The target is an ABC transporter ATP-binding protein from Gordonia, with the sequence: MELTAQHLTIGYTTALHLPIDLTVRTGEIVGLTGPSGAGKTTLLRTLAGLTPPLDGTVTATGQIGMLAQHPRQVTNPRWRLHRVIAEPTAIHGRTASATELAGLARKAGLDLQLLQRFPSQVSDGQLQRACLARLLAHNPQWVLCDEPTAMLDPIASGTITTALTDLAAAGTGILIASHNHQQLHALADRVIDIAELSADLTR

The starting binder, a nanobody numbered sequentially along its chain, is: QVQLQESGGGLVQPGGSLRLSCAASGDTSGLEVMGWYRQSPGKQRELVATIDKNGDTYHVYSVKGRFTISRENAKNAWYLQMNSLKPEDTGVYYCHALDEDFDDSWGQGTQVTVSS

Predicted starting complex, target first:
Amino acid sequence: MELTAQHLTIGYTTALHLPIDLTVRTGEIVGLTGPSGAGKTTLLRTLAGLTPPLDGTVTATGQIGMLAQHPRQVTNPRWRLHRVIAEPTAIHGRTASATELAGLARKAGLDLQLLQRFPSQVSDGQLQRACLARLLAHNPQWVLCDEPTAMLDPIASGTITTALTDLAAAGTGILIASHNHQQLHALADRVIDIAELSADLTR
Amino acid sequence: QVQLQESGGGLVQPGGSLRLSCAASGDTSGLEVMGWYRQSPGKQRELVATIDKNGDTYHVYSVKGRFTISRENAKNAWYLQMNSLKPEDTGVYYCHALDEDFDDSWGQGTQVTVSS
């Protein structure tokens, strides 16, 4: 199974790059590098179906989940963390037990006492771990991460990267954009520069 | 409402053992996850171990192999057996419970001191 971008043109009003071809396989961690503003976030959002492509296609079998750089922008501030984590199960009409949600929180390194807190009552790192627990609850075939550890201390960063490695070992395909080159090379099976993706295309 | 009461703390030499007990009273039928936290001097409260209603346990890395959480459903109690104690295990230990509505309950804490 693969997540593929074929002749994909990204941007909002004008193309950011020449068309892109990209493949992520099950169990693979692919690192994505490039300078700020190079379109890494736009590419990830386009692959996730959150932003329409200007041209080309995205093909994936199974669900795509995303771990965003700014957890406060992707969490409902009026929801307690247990509800934030349970969001994927509620959308599909399934009720997760407190035992199940506590297990997900634990895997994500989120302290169980925080499950009753609102996003405003926890740090960015704690909220990102709640977002990771939500991702685990979603259990997608593909995970797209946009600077997932950029706002985190080293311990919280290690928790996130360990969880991503475990997901890949279980068969999840992962694409991670990050400026932390050392972390990417330690974590990813291969690392590509976003500019090189478009440079492979000659007319 | 659930009320939690710890017992079993104390002063012990490095390498020694203690067994903490948590007794739960009140409406205990909805408890889902039971556990222990600790707070060392000058640090934030941290998780030590949990046991859920199905008997599945979790221990943080720093205590794995030395501490064992267990539970007696008939007595509404859970325990932390602490072996091979180290000075860094010193702190106030709190029992904790999470119910089916995600409400948590805390004990008042029991002091564990590991000192030569």

Every structure and binding outcome described here is a computed prediction, not a measurement.

The first variant changes binder valine 33 to isoleucine, histidine 96 to asparagine and phenylalanine 102 to threonine. Val33 grazes the target and His96 makes no lasting contact, while Phe102, in CDR3, rests against target His82, Ala98, Leu101 and Gln116. Introduce these edits and predicted binding declines sharply from the starting design, which remains the reference. The variant cannot be placed reliably on the target. Losing the ring is a plausible cause, although the edits are not separated.

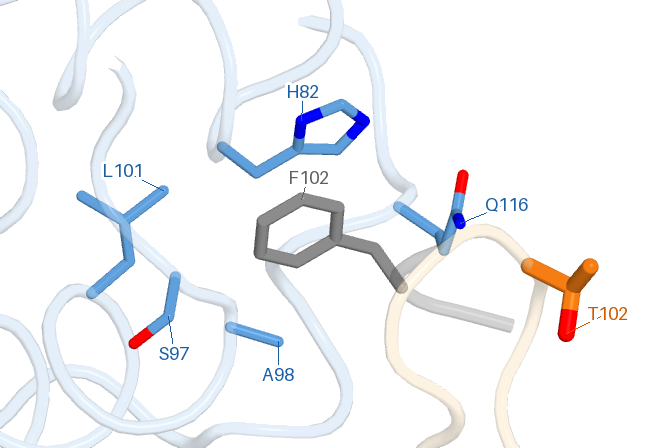
Phenylalanine 102 (gray) to threonine (orange), overlaid on the earlier pose, with target His82, Ala98, Leu101 and Gln116 in blue. Only one of the repeated predictions is pictured each time, with dashes for its possible hydrogen bonds; a bond that most other predictions lack is treated as absent in the text.

The next variant changes only phenylalanine 102 to histidine, at the same target patch. Judged against the reference, its modelled hold is far looser. No trustworthy pose emerges, which suggests that a smaller, more polar ring cannot replace the phenyl group against target Ala98 and Leu101.

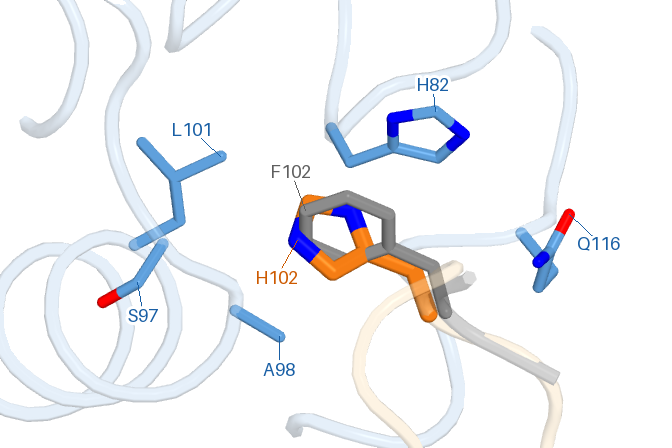
Phenylalanine 102 to histidine, overlaid on the earlier pose beside target His82, Ala98 and Leu101.

In CDR1, binder Glu32 lies against target Ala98 and hydrogen-bonds to both the backbone and side chain of target Thr99. It would seem that changing glutamate 32 to glutamine leaves predicted affinity lower. The binding geometry becomes uncertain. Since the two residues are similar in size, the charged carboxylate is probably the better acceptor for those bonds.

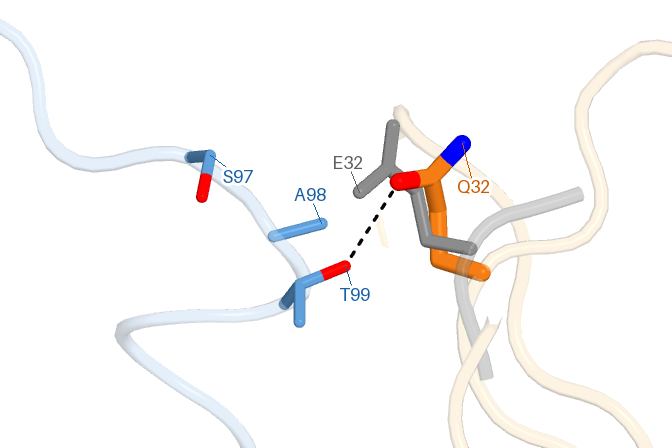
Glutamate 32 to glutamine, with target Ser97, Ala98 and Thr99.

Another variant combines threonine 50 to aspartate, leucine 98 to tyrosine and phenylalanine 102 to arginine. Besides the ring's contacts, this involves binder Thr50 (CDR2), which brushes target Arg106 and Leu112, and binder Leu98 (CDR3), which brushes target Ala102 and Leu115. Introduce all three and the result is a steep decline in computed binding. No dependable pose is found. Arginine may be ill suited to the partly nonpolar patch, but the other edits could contribute.

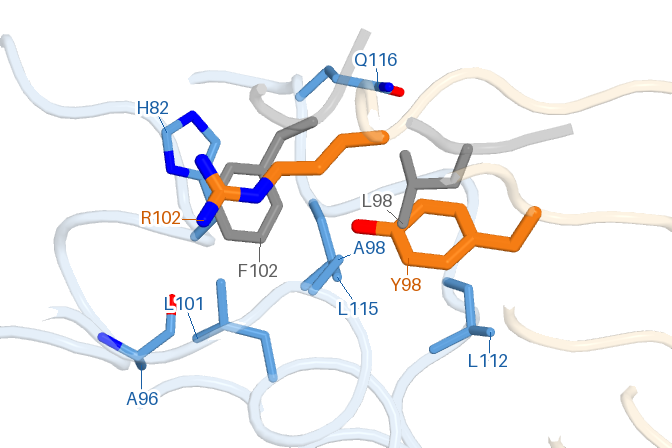
Phenylalanine 102 to arginine and leucine 98 to tyrosine, with target His82, Leu101, Leu115 and Gln116.

Next come lysine 53 to isoleucine in CDR2, with aspartate 103 to glutamate and aspartate 104 to leucine in CDR3. Binder Lys53 just reaches target Thr99, Asp103 hydrogen-bonds to target Gln116, and Asp104 skims target Gln113. Against the reference, this variant's predicted hold is far firmer, and it becomes the new reference. Ile53 stays peripheral and Glu103 loses the hydrogen bond, but Leu104 now settles against target Gln113. Replacing a loosely engaged charge with a neutral, packed side chain may explain the gain, though this variant alone cannot assign the credit.

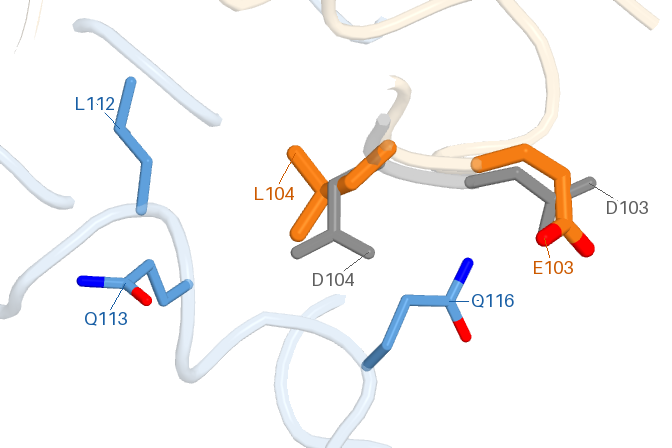
Aspartate 104 to leucine and aspartate 103 to glutamate, with target Leu112, Gln113 and Gln116.

In this reference, binder Phe102 keeps its packing and a hydrogen bond from its backbone to target Gln116. Changing phenylalanine 102 to glutamine appears to leave modelled affinity much lower. The complex has no well-defined arrangement, presumably because a flexible polar amide is a poor substitute for a broad hydrophobic face.

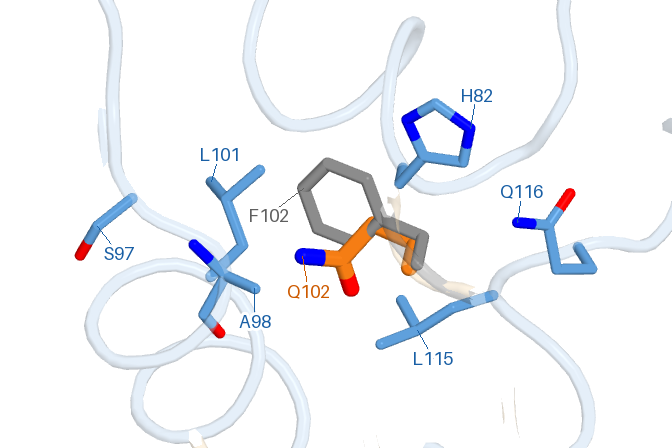
Phenylalanine 102 to glutamine, overlaid on the earlier pose near target His82, Leu101, Leu115 and Gln116.

Binder His96, at the base of CDR3, now lightly touches target Leu112. Change histidine 96 to tyrosine and predicted binding declines. The larger ring makes only glancing contact with target Leu112 and Gln113, which does not explain the loss.

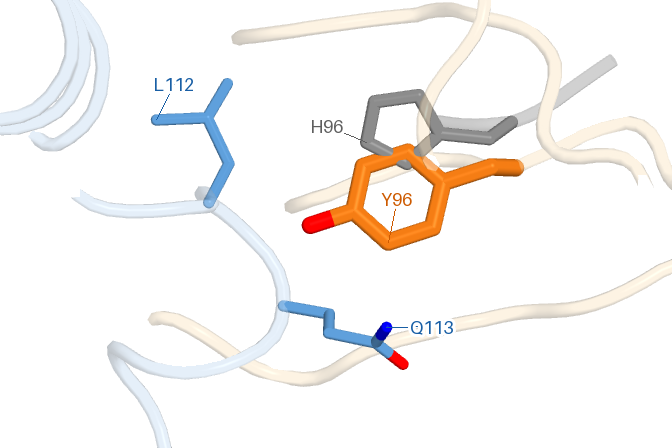
Histidine 96 to tyrosine, with target Leu112 and Gln113.

The following variant changes valine 33 to histidine, aspartate 99 to glycine and phenylalanine 102 to serine. Whereas Phe102 is closely packed, binder Val33 (CDR1) only grazes target Ala98, Thr99, Ala102 and Leu112, and binder Asp99 (CDR3) grazes target Ala98. Compared with the reference, the variant's computed grip is much looser. It cannot be positioned with confidence. The missing ring could account for this, although crowding by histidine or a more flexible loop may add to it.

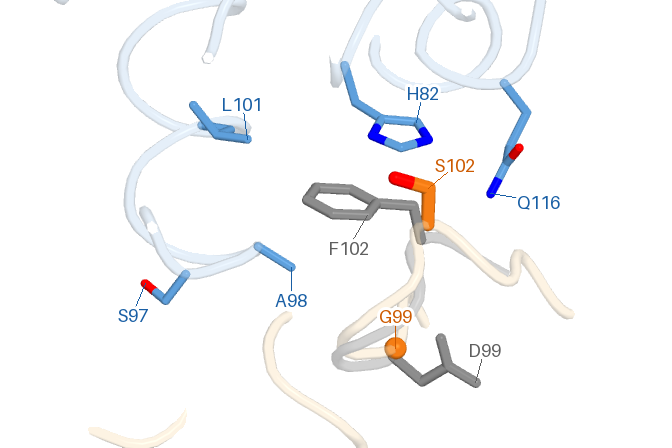
Phenylalanine 102 to serine and aspartate 99 to glycine, overlaid on the earlier pose by target His82, Ala98 and Leu101.

Binder Asp101, in CDR3, hydrogen-bonds through its backbone to target Gln116. It would seem that changing aspartate 101 to glutamate leaves predicted affinity about where it was, and the edit is not kept. Glu101 retains only a faint contact with that glutamine, so the bond appears dispensable.

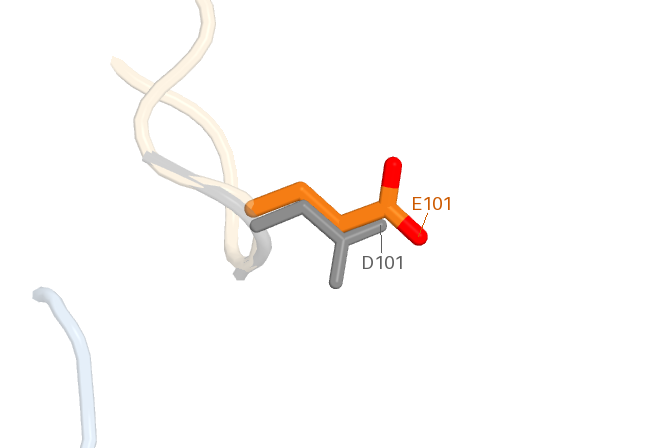
Aspartate 101 to glutamate, with no target residue near enough to be drawn.

Valine 33 to leucine, tyrosine 58 to glutamate and leucine 104 to asparagine are then made together. Binder Val33 has its light contacts, Tyr58 in CDR2 lies against target Arg106, and Leu104 against target Gln113. With these edits comes a large decline in modelled binding. Leu33 grazes only target Ala102 and Leu112, and Asn104 is loosely engaged. Glu58 still meets target Arg106, now joined by binder Leu47. Elsewhere, binder Glu32 loses its bond to the target Thr99 backbone, and binder Tyr37 its packing on target Asp111. The interface seems to shift as a whole, and no single edit can be blamed.

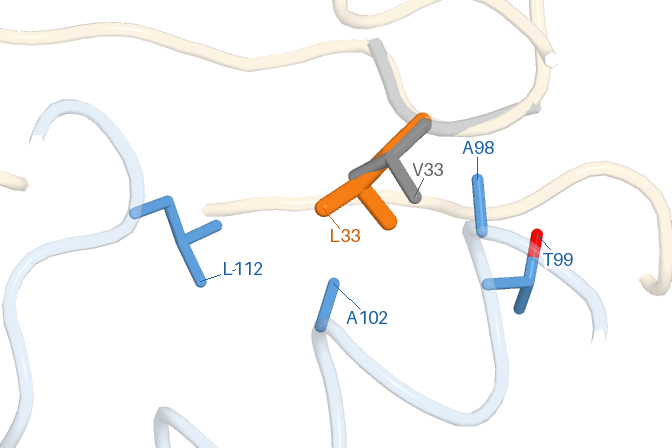
Valine 33 to leucine, with target Ala98, Thr99, Ala102 and Leu112.

Phenylalanine 102 to isoleucine puts an aliphatic group where the ring meets target His82, Ala98, Leu101 and Gln116. Judged against the reference, the predicted hold is looser. Ile102 nevertheless keeps these contacts and the backbone bond and also reaches target Leu115, while binder Glu32 trades a bond with target Thr99 for one to the target Ala98 backbone. Hydrophobic bulk seems to preserve the pose, but the flat ring probably fits better.

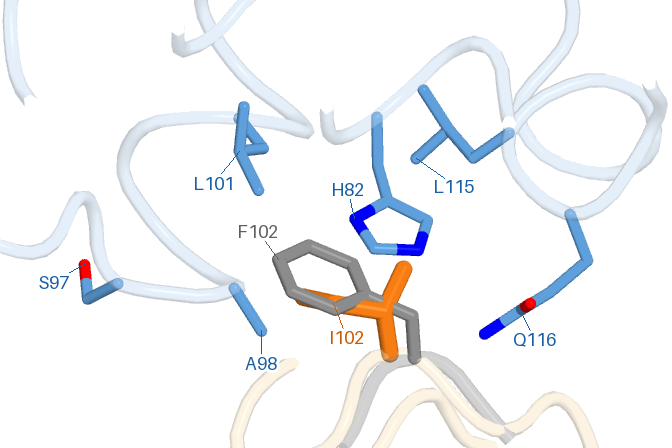
Phenylalanine 102 to isoleucine, with target His82, Ala98, Leu101, Leu115 and Gln116.

Valine 33 to proline, histidine 96 to tyrosine and aspartate 99 to glycine together alter residues that only brush the target, around its Ala98 and Leu112. The combination appears to leave computed affinity far lower. No reliable pose remains. The tyrosine is unfavorable by itself, and proline and glycine may further disturb the loops that present binder Glu32 and Phe102.

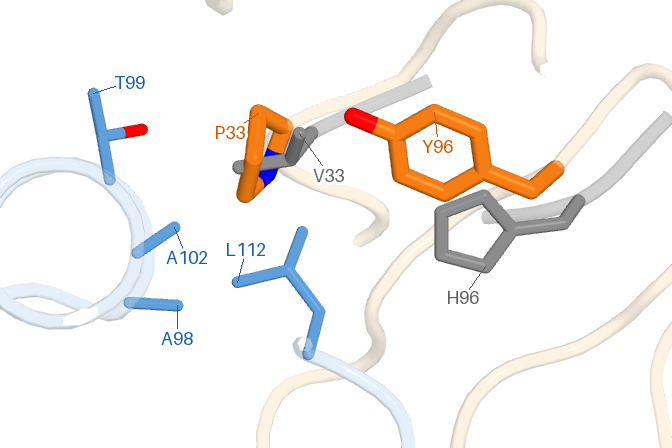
Valine 33 to proline and histidine 96 to tyrosine, with target Ala98, Thr99, Ala102 and Leu112.

The next variant returns isoleucine 53 to lysine and glutamate 103 to aspartate, and changes leucine 104 to methionine. The first two residues skim target Thr99 and Gln116 respectively, and the leucine rests on target Gln113. Introduce these edits and there is no real shift in predicted binding, so the reference stands. Lys53 remains marginal, Asp103 regains its bond to target Gln116, and Met104 lies against target Leu112 and Gln113. Because this variant differs from the start only at position 104, replacing that aspartate seems sufficient for the earlier gain.

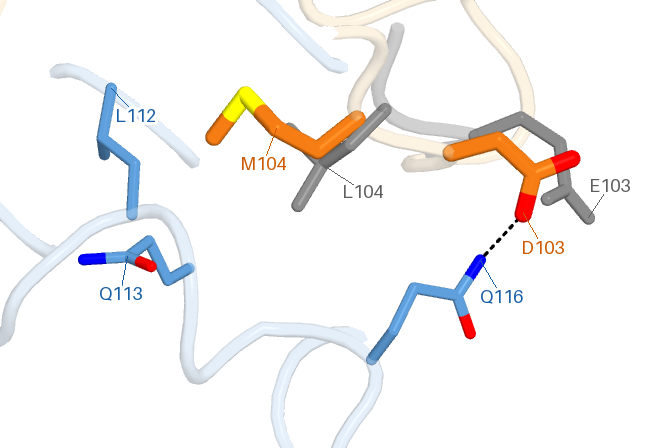
Leucine 104 to methionine and glutamate 103 to aspartate, with target Leu112, Gln113 and Gln116.

Leucine 104 to asparagine is now made alone, again altering the side chain that rests on target Gln113. Relative to the reference, the modelled hold is firmer, and this variant takes its place. Asn104 keeps the packing and adds a hydrogen bond to the backbone of target Gln113, a likely source of the gain. The earlier loss in a variant carrying this edit therefore probably involves its companions at positions 33 and 58.

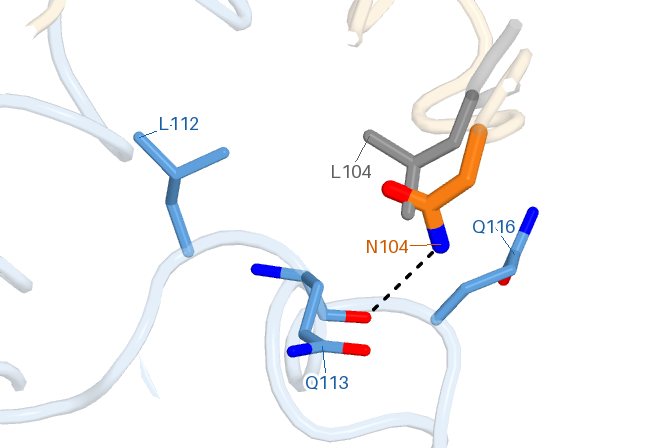
Leucine 104 to asparagine, with target Leu112, Gln113 and Gln116.

Asparagine 104 to threonine swaps the amide bonded to target Gln113 for a branched side chain bearing a hydroxyl. This would seem to leave predicted affinity much lower. Thr104 makes no persistent contact with the target, suggesting that neutrality is not enough and that the side chain also needs reach.

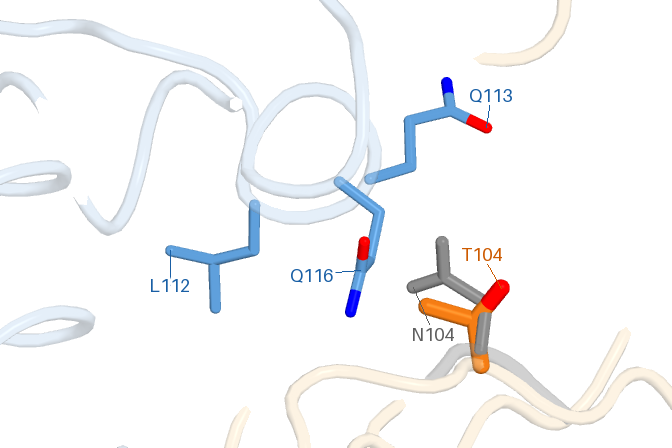
Asparagine 104 to threonine, with target Leu112, Gln113 and Gln116.

Binder Asp99 still makes only slight contact with target Ala98. Change aspartate 99 to tryptophan and computed binding shows essentially no shift, so the aspartate stays. Trp99 likewise just grazes that alanine, and binder Asp101 loses its backbone bond to target Gln116. The large ring apparently finds little surface to cover.

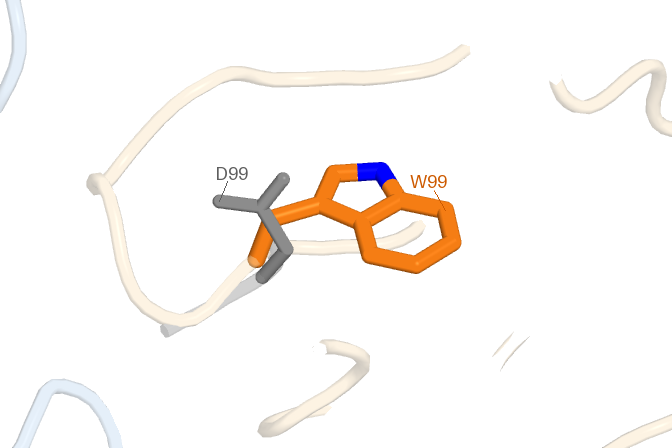
Aspartate 99 to tryptophan, with no target residue close enough to show.

A further variant changes isoleucine 53 to lysine, phenylalanine 102 to proline and asparagine 104 to methionine. Binder Ile53 brushes target Thr99, Phe102 covers its patch, which now includes target Leu115, and Asn104 bonds to target Gln113. Judged against the reference, the predicted hold is far looser. No credible pose is obtained. Lysine and methionine are tolerated together in an earlier variant, so the likeliest cause is proline, which removes the ring and constrains the backbone.

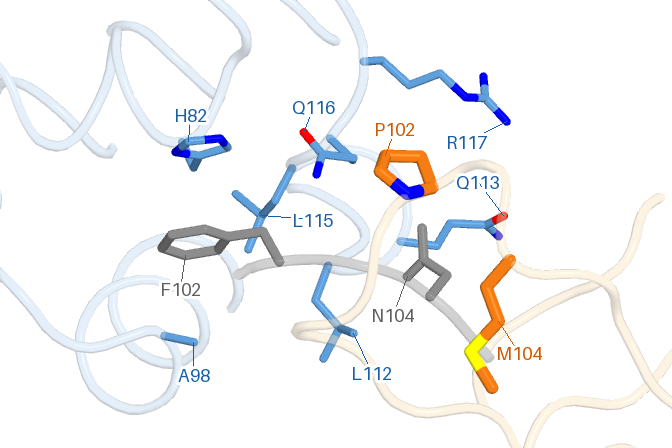
Phenylalanine 102 to proline and asparagine 104 to methionine, overlaid on the earlier pose with target His82, Ala98, Gln113 and Gln116.

The best design overall carries lysine 53 to isoleucine, aspartate 103 to glutamate and aspartate 104 to asparagine. It has a confidently modelled interface and is predicted to bind far better than the start. Its sequence is: QVQLQESGGGLVQPGGSLRLSCAASGDTSGLEVMGWYRQSPGKQRELVATIDINGDTYHVYSVKGRFTISRENAKNAWYLQMNSLKPEDTGVYYCHALDEDFENSWGQGTQVTVSS

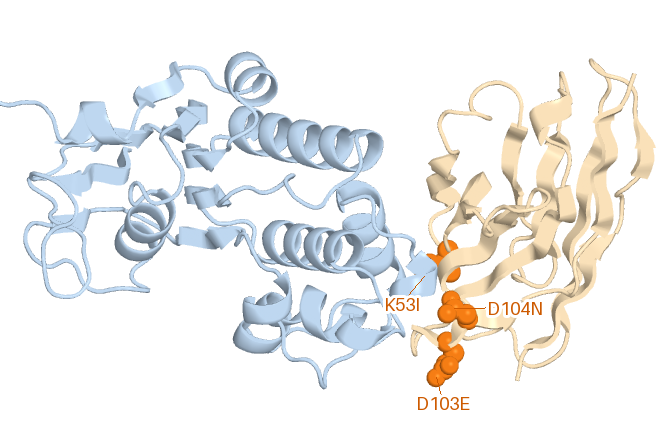
The whole final complex, with the target in pale blue, the binder in pale orange and the side chains that differ from the start as orange spheres.

For this target, the predictions favor a binder with phenylalanine at position 102, set against target His82, Ala98, Leu101, Leu115 and Gln116, and glutamate at 32, hydrogen-bonded to target Thr99. At 104 they favor an uncharged side chain that reaches target Gln113: leucine or methionine serves, and asparagine, which also bonds to the backbone, does best. Binder Tyr37, Asp52, Tyr58 and Trp106 support the interface at target Asp111, Thr99, Arg106 and Gln113 respectively, although none is edited alone. Binder positions 53, 99, 101 and 103 allow some latitude. The predictions disfavor any of the tested replacements for Phe102, especially polar ones, along with glutamine at 32, tyrosine at 96, and aspartate or threonine at 104. Every variant that edits Val33 also fares much worse, but always alongside other edits, so its own role remains uncertain.